# Mutations in a minibinder against a YlbF family regulator

The target was a YlbF family regulator from Propionibacteriaceae.

Target sequence: MLTPDLHDAALTFGRALRQAPAVAAYRAATDALADDLEAQQTMMALRGPQASLVRTQQAGLPPSQEQVNQLRRSQEKVRANEVIMNHLRATNAVKAYLPTVAREVSGALGADYPSLIAPASGC

Starting binder: SEESFTRDLSEPFRALLSEIKKRYEEFDDPEELRQVFRRLLSIIARELFDDDDGEGFFFFALL

The two are predicted to dock like this:
Amino acid sequence: MLTPDLHDAALTFGRALRQAPAVAAYRAATDALADDLEAQQTMMALRGPQASLVRTQQAGLPPSQEQVNQLRRSQEKVRANEVIMNHLRATNAVKAYLPTVAREVSGALGADYPSLIAPASGC
Amino acid sequence: SEESFTRDLSEPFRALLSEIKKRYEEFDDPEELRQVFRRLLSIIARELFDDDDGEGFFFFALL
Repeated sequence: MLTPDLHDAALTFGRALRQAPAVAAYRAATDALADDLEAQQTMMALRGPQASLVRTQQAGLPPSQEQVNQLRRSQEKVRANEVIMNHLRATNAVKAYLPTVAREVSGALGADYPSLIAPASGC
Repeated sequence: SEESFTRDLSEPFRALLSEIKKRYEEFDDPEELRQVFRRLLSIIARELFDDDDGEGFFFFALL
């Protein structure tokens, strides 16, 4: 159980991270995607062609030309959707930013931050 | 890492580190320390993202 002081410090830090440019952009892009039915439908339409390709590969077969063309057309619609593409760019930016925060924490504590959050190993 | 991290985060960061160090010095058990850190990260991730997917994303981004 966390002490109240430690709990409050974690909340305060999380709120401060929310204001970092990469995090704020990610949150805004996520909200925009959540409010955009066309963008959501475009992403959903990609799932069928992807699943079809996975099933063909699991059967040990090369994908058909039709499967490749369906995937390409769905990917083109995604790339043409600015709400989706902004979300992807913001996701990549926050993925680049958060490890820098982890390194700062690890350096300040003298501990390997990723190893502290990894599941315990039986070895 | 630099000017943006230092200016915007320095006080909350220092406060969090101070509280972690108090708890870290109390523990000899690595598993108990891992549990405390995982709990802290859950709290931070929920504040960052406000959803269940955000917590998983936060842990993934750090690994």

All structures and binding effects described here were computed, not measured in the laboratory.

Variant 1. After L48N/A61Y, the binder was predicted to hold the target about as tightly as the template (the best design so far, here the starting binder). N48, in helix 2, stayed against target L17 and V23 and added backbone hydrogen bonds to target G14 and R18. Y61 only grazed target P99, and binder D50 lost its salt bridge to target R27. Gains and losses may have cancelled, and the template was kept.

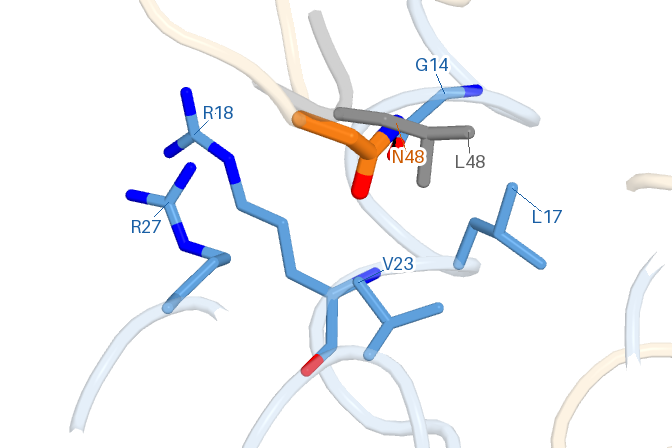
L48N near target G14, L17, R18, V23 and R27, with the old side chain gray, the new one orange and target residues blue. These views use one predicted model apiece and draw its polar contacts as dashes; the description keeps to bonds found in a majority of the models.

Variant 2. F13Y/A61F likely made the binder tighter than the template. In helix 1, Y13 kept a ring against target F13 and formed hydrogen bonds to the backbone and side chain of target E104. Loop residue 61 moved from target L98 to I117. Either the added hydroxyl or the larger hydrophobic side chain could have helped, and both were carried forward.

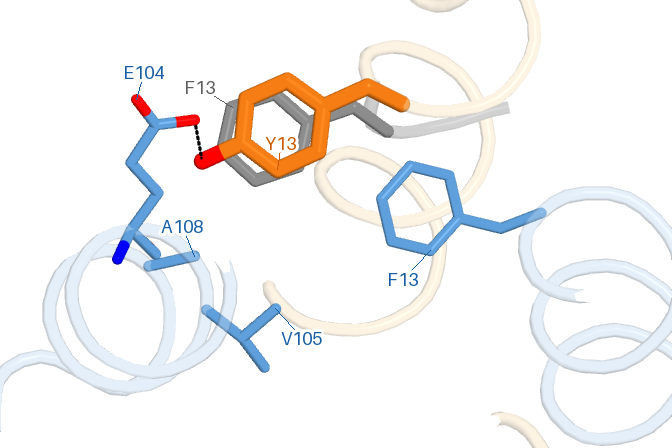
F13Y with target F13, E104, V105 and A108.

Variant 3. With P12S/L40Y in place, the binder fell far short of the template in predicted binding. Binder P12 had touched target F13 and A16, and binder L40 had rested against target L2 and L6. No reliable complex was obtained, leaving the cause uncertain.

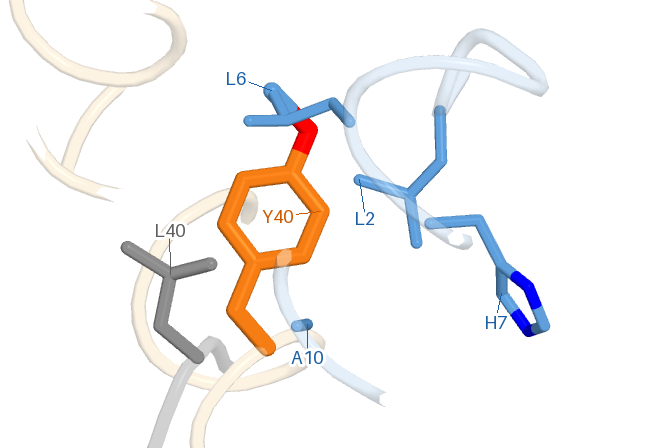
L40Y with target L2, L6, H7 and A10.

Variant 4. For R39Q/F49N, the prediction was greatly weakened binding, with no dependable placement on the target. Binder R39 had met target L2, while F49, at the end of helix 2, had lain against target Y26 and L98. A small polar amide would probably replace that aromatic packing poorly.

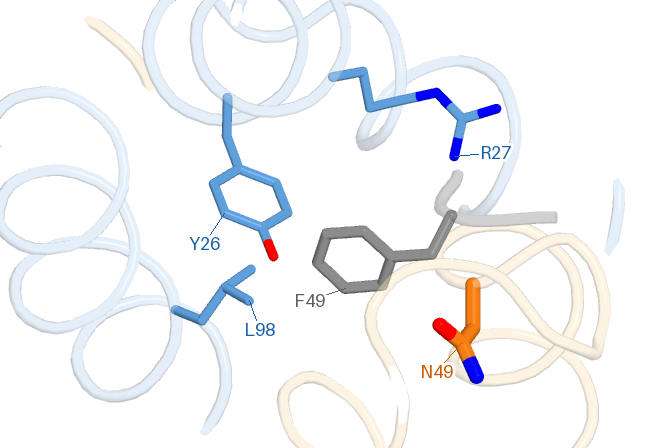
F49N with target Y26, R27 and L98.

Variant 5. Under I20V/F60Y, predicted affinity went down. The shorter V20 kept target L109 but lost A108. In helix 3, F60 had sat against target L98, V101 and A102, whereas Y60 found no stable contact, suggesting that a hydroxyl suited this nonpolar patch poorly.

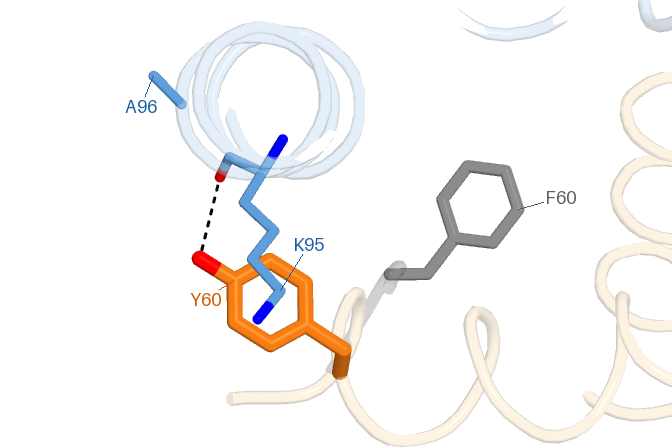
F60Y with target K95 and A96, the old binder superposed on the new pose.

Variant 6. After K21Q/F37M, the modelled binder held the target more loosely than the template did. Binder K21 had only brushed target A108, so Q21 gave up little. F37, in helix 2, had spanned target A102, V105, S106, L109, Y113 and L116. M37 reached only L109 and L116, making loss of the broad ring the likelier cause.

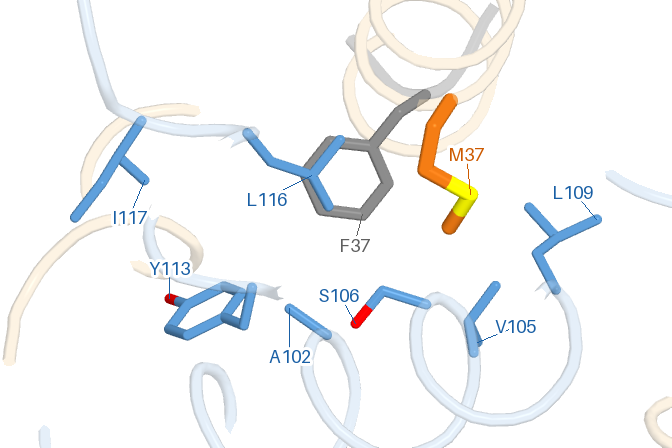
F37M with target A102, V105, S106, L109, Y113, L116 and I117.

Variant 7. F37Y/L48F likely made the binder far looser, and its position on the target could not be established. Tyrosine brought a hydroxyl to the largely hydrophobic site of binder F37. Phenylalanine added bulk where binder L48 had met target L17, R18 and V23. Either might have disrupted the fit.

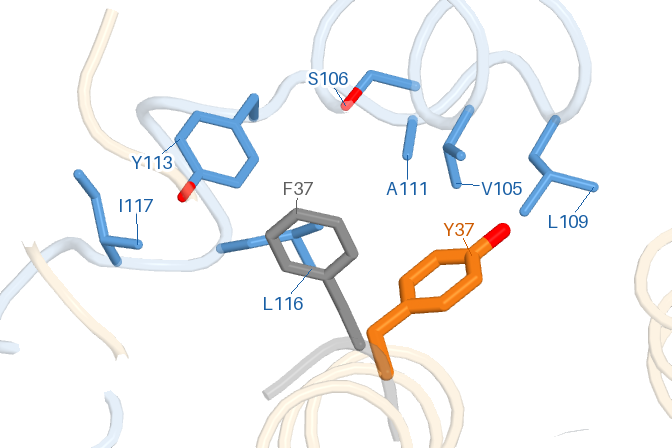
F37Y with target V105, S106, L109, A111, Y113, L116 and I117.

Variant 8. With S4F/L9V in place, the binder was predicted to outperform the template. S4, in the N-terminal loop, had made no lasting contact, but F4 lay across target Y97, T100, V101 and E104. V9 retained target F13 and L17 while giving up A16. The newly covered surface was a plausible source of the gain, and this variant became the template.

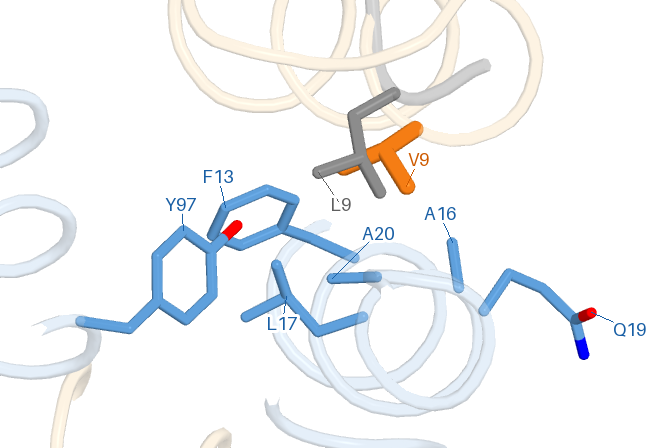
L9V with target F13, A16, L17, Q19, A20 and Y97.

Variant 9. For D29S/I44A, the prediction was improved binding. Loop residue 29 had no persistent target contact in either form, and A44 only skimmed target A10, F13 and G14, which I44 had pressed against. These contacts did not explain the gain, although helix 2 may have settled differently: binder L33 reached target A111 and L116, and binder R38 hydrogen-bonded to the target L116 backbone. Both mutations were kept.

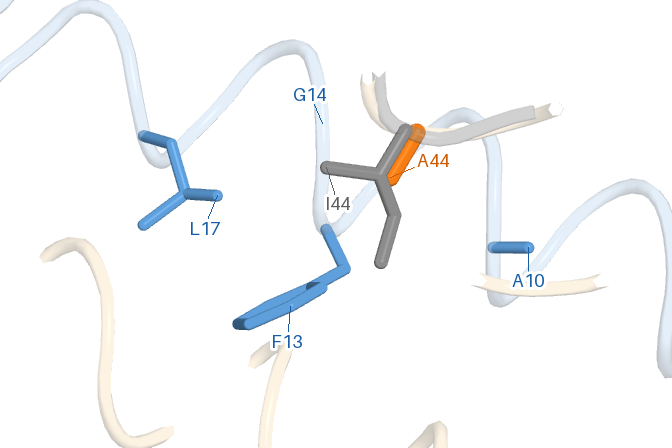
I44A with target A10, F13, G14 and L17.

Variant 10. Under R39Q/E47D, computed affinity fell. Q39 kept only a marginal contact with target L2. D47 preserved the salt bridge to target R15 but no longer touched G14, and binder R23 and F37 also lost contacts. Retaining the charge pair was apparently not enough when both side chains were shortened.

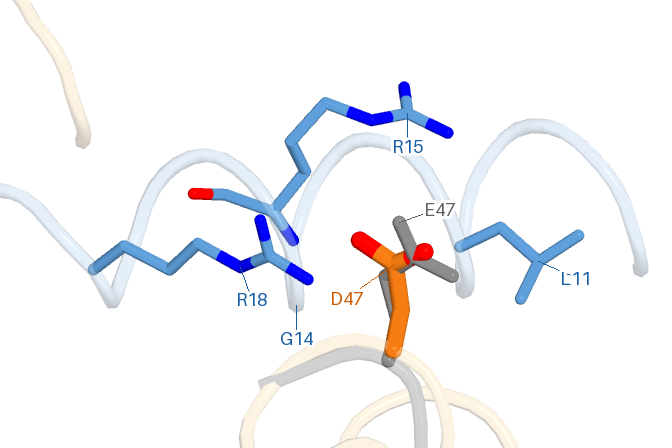
E47D with target L11, G14, R15 and R18.

Variant 11. After F5M/L16V, the predicted hold on the target was far looser, and no credible complex emerged. Binder F5 had contacted target F13 and V101, and binder L16 had covered target A9, A10 and F13. Both mutations may have thinned the packing around target F13, and valine is also less favorable in a helix.

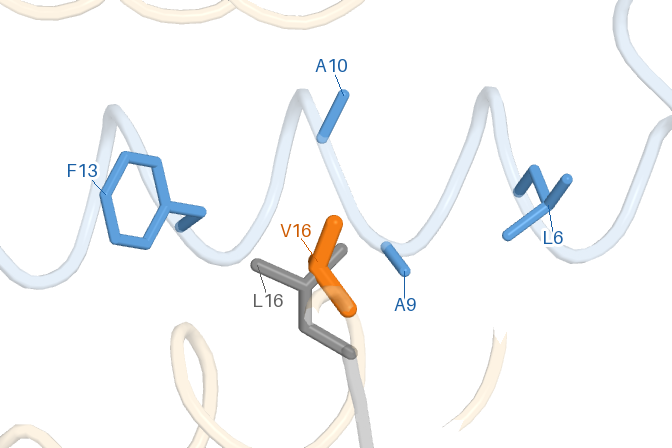
L16V with target L6, A9, A10 and F13.

Variant 12. F59M/F60Y likely made the binder looser. F59 had lain along target T91, V94, K95 and L98, whereas M59 made no consistent contact. Y60 hydrogen-bonded to target K95 and still touched L98, but left V101 and A102. The polar bond seemingly did not repay the hydrophobic packing lost by helix 3.

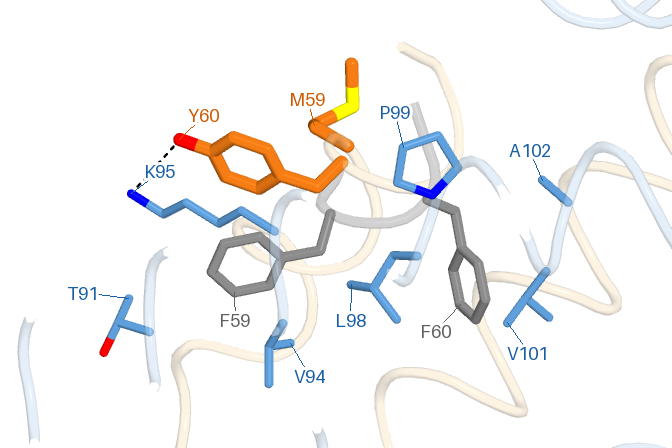
F59M/F60Y with target T91, V94, K95, L98, P99, V101 and A102.

Variant 13. With L41V/D50Q in place, the binder was predicted to underperform the template by a wide margin. Residue 41 in helix 2 shifted from target A102 to Y113. Q50 leaned on target R27 but lacked the negative charge D50 had held near target R18 and R27. These modest changes did not clearly account for so large a drop.

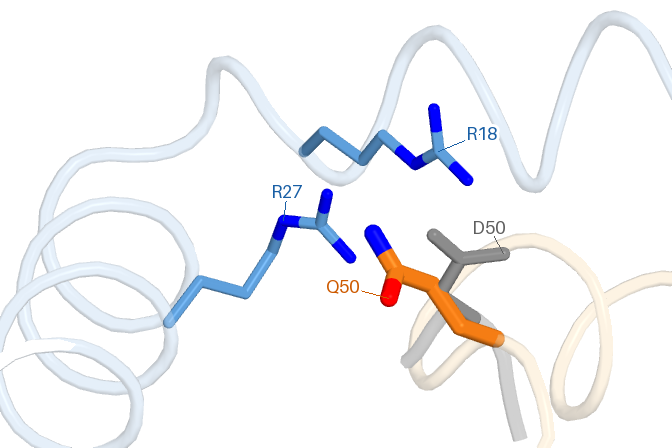
D50Q with target R18 and R27.

Variant 14. For F4M/R38E, the prediction was much weaker binding. M4 touched the same target residues as F4. R38 had hydrogen-bonded to the backbone of target L116 and I117, while E38 made no stable contact, and binder R34 and F37 lost target L116. A carboxylate may have been ill suited to this hydrophobic stretch, though the mutations were not separated.

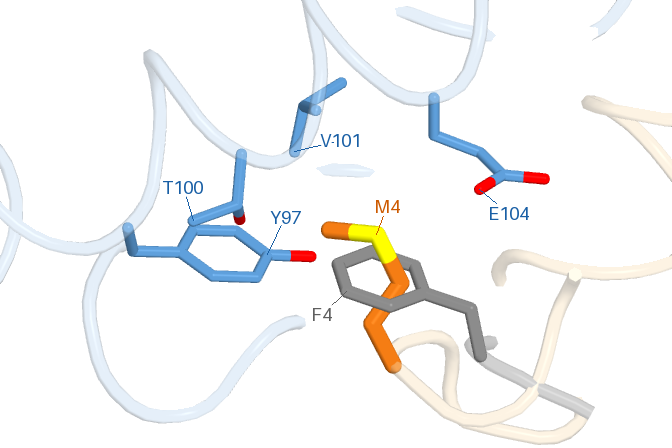
F4M with target Y97, T100, V101 and E104.

Variant 15. Under L48I/F60Q, predicted affinity decreased. I48 kept target L17 and V23 but lost G14. Q60 disengaged from target L98, V101 and A102, again consistent with a preference for a nonpolar ring at binder position 60.

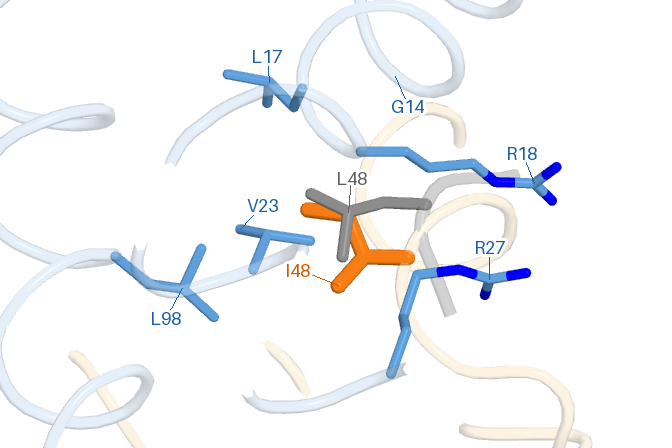
L48I with target G14, L17, R18, V23, R27 and L98.

Variant 16. After R23F/F37V, the binder was expected to grip the target more loosely. At the end of helix 1, F23 touched target L6 but could not make the hydrogen bond R23 had formed with the target M1 backbone. V37 reached only target L116, probably being too small for the site F37 had filled.

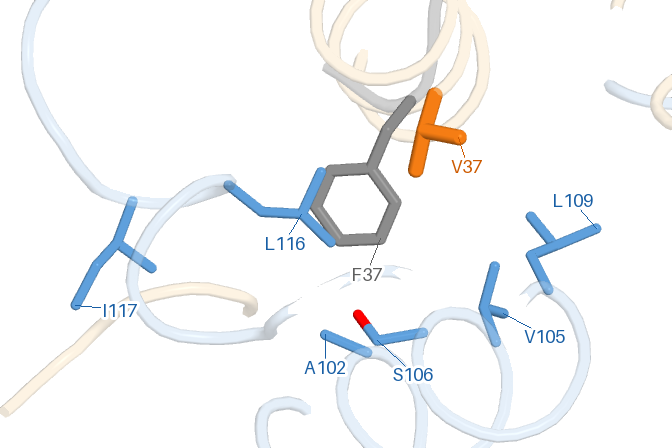
F37V with target A102, V105, S106, L109, L116 and I117.

Variant 17. Y24R/F37L likely loosened binding. Loop residue 24 traded contact with target L6 for a hydrogen bond to the target L109 backbone. L37 retained only target L109, suggesting again that an aliphatic side chain could not cover the same surface as phenylalanine.

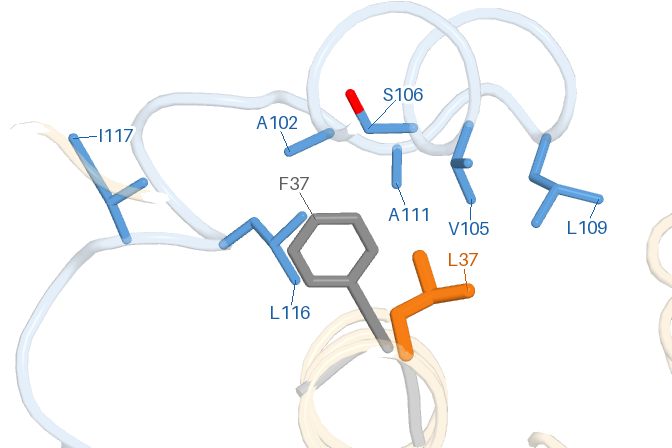
F37L with target A102, V105, S106, L109, A111, L116 and I117.

Variant 18. With R38F/L48M in place, the binder surpassed the template in predicted binding. F38 replaced arginine's hydrogen bonds with nonpolar contact to target I117, so those bonds appeared dispensable. M48 kept target G14, L17 and V23 and extended to L98, perhaps helped by its long, flexible side chain. Both mutations were adopted.

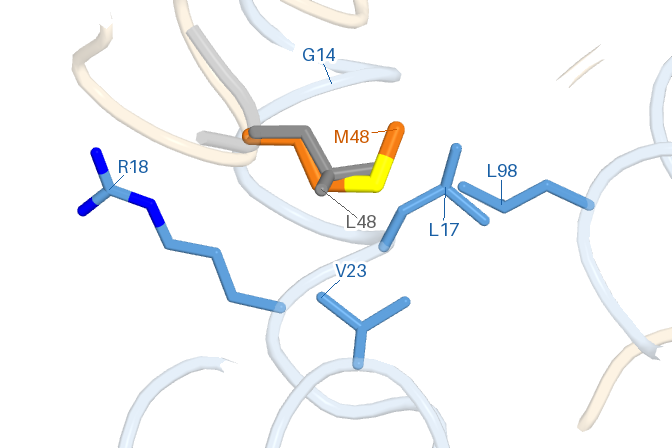
L48M with target G14, L17, R18, V23 and L98.

Variant 18 was the best design overall, carrying S4F/L9V/F13Y/D29S/R38F/I44A/L48M/A61F. It was predicted to bind far better than the starting binder, with a confidently modelled interface.

Final binder: SEEFFTRDVSEPYRALLSEIKKRYEEFDSPEELRQVFFRLLSIAAREMFDDDDGEGFFFFFLL

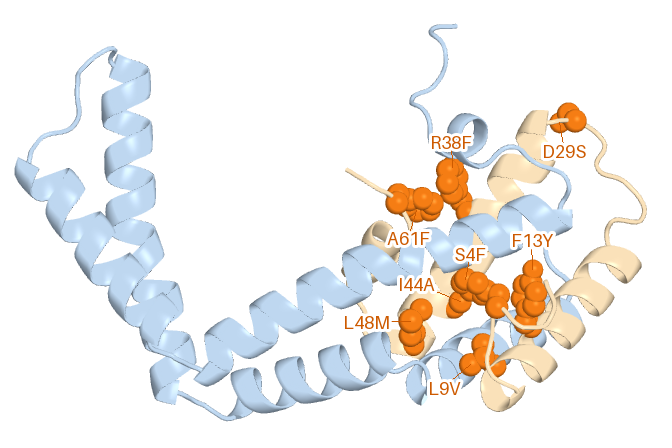
The final complex, with the target pale blue, the binder pale orange and side chains that differ from the start shown as orange spheres.

Mutations were always paired, so preferences at single positions remained inferences. The predictions favored a broad hydrophobic interface rich in phenylalanine. Binder F37 covered the target surface from A102 to L116, F49, F59 and F60 gathered around target L98, and F38 and F61 met target I117. Binder F4 lay over target Y97 and V101, while F5, V9, Y13 and L16 surrounded target F13. The favored design also had a small residue at binder position 44 and a flexible hydrophobic one at 48.

Its polar anchors were binder Y13 and R23, hydrogen-bonded to the backbone of target E104 and M1 respectively, and binder E47, paired with target R15. The predictions disfavored variants that replaced binder F37 or F60, even with tyrosine, removed the rings at 5, 49 or 59, shortened L16, L41 or E47, or placed an acid at 38.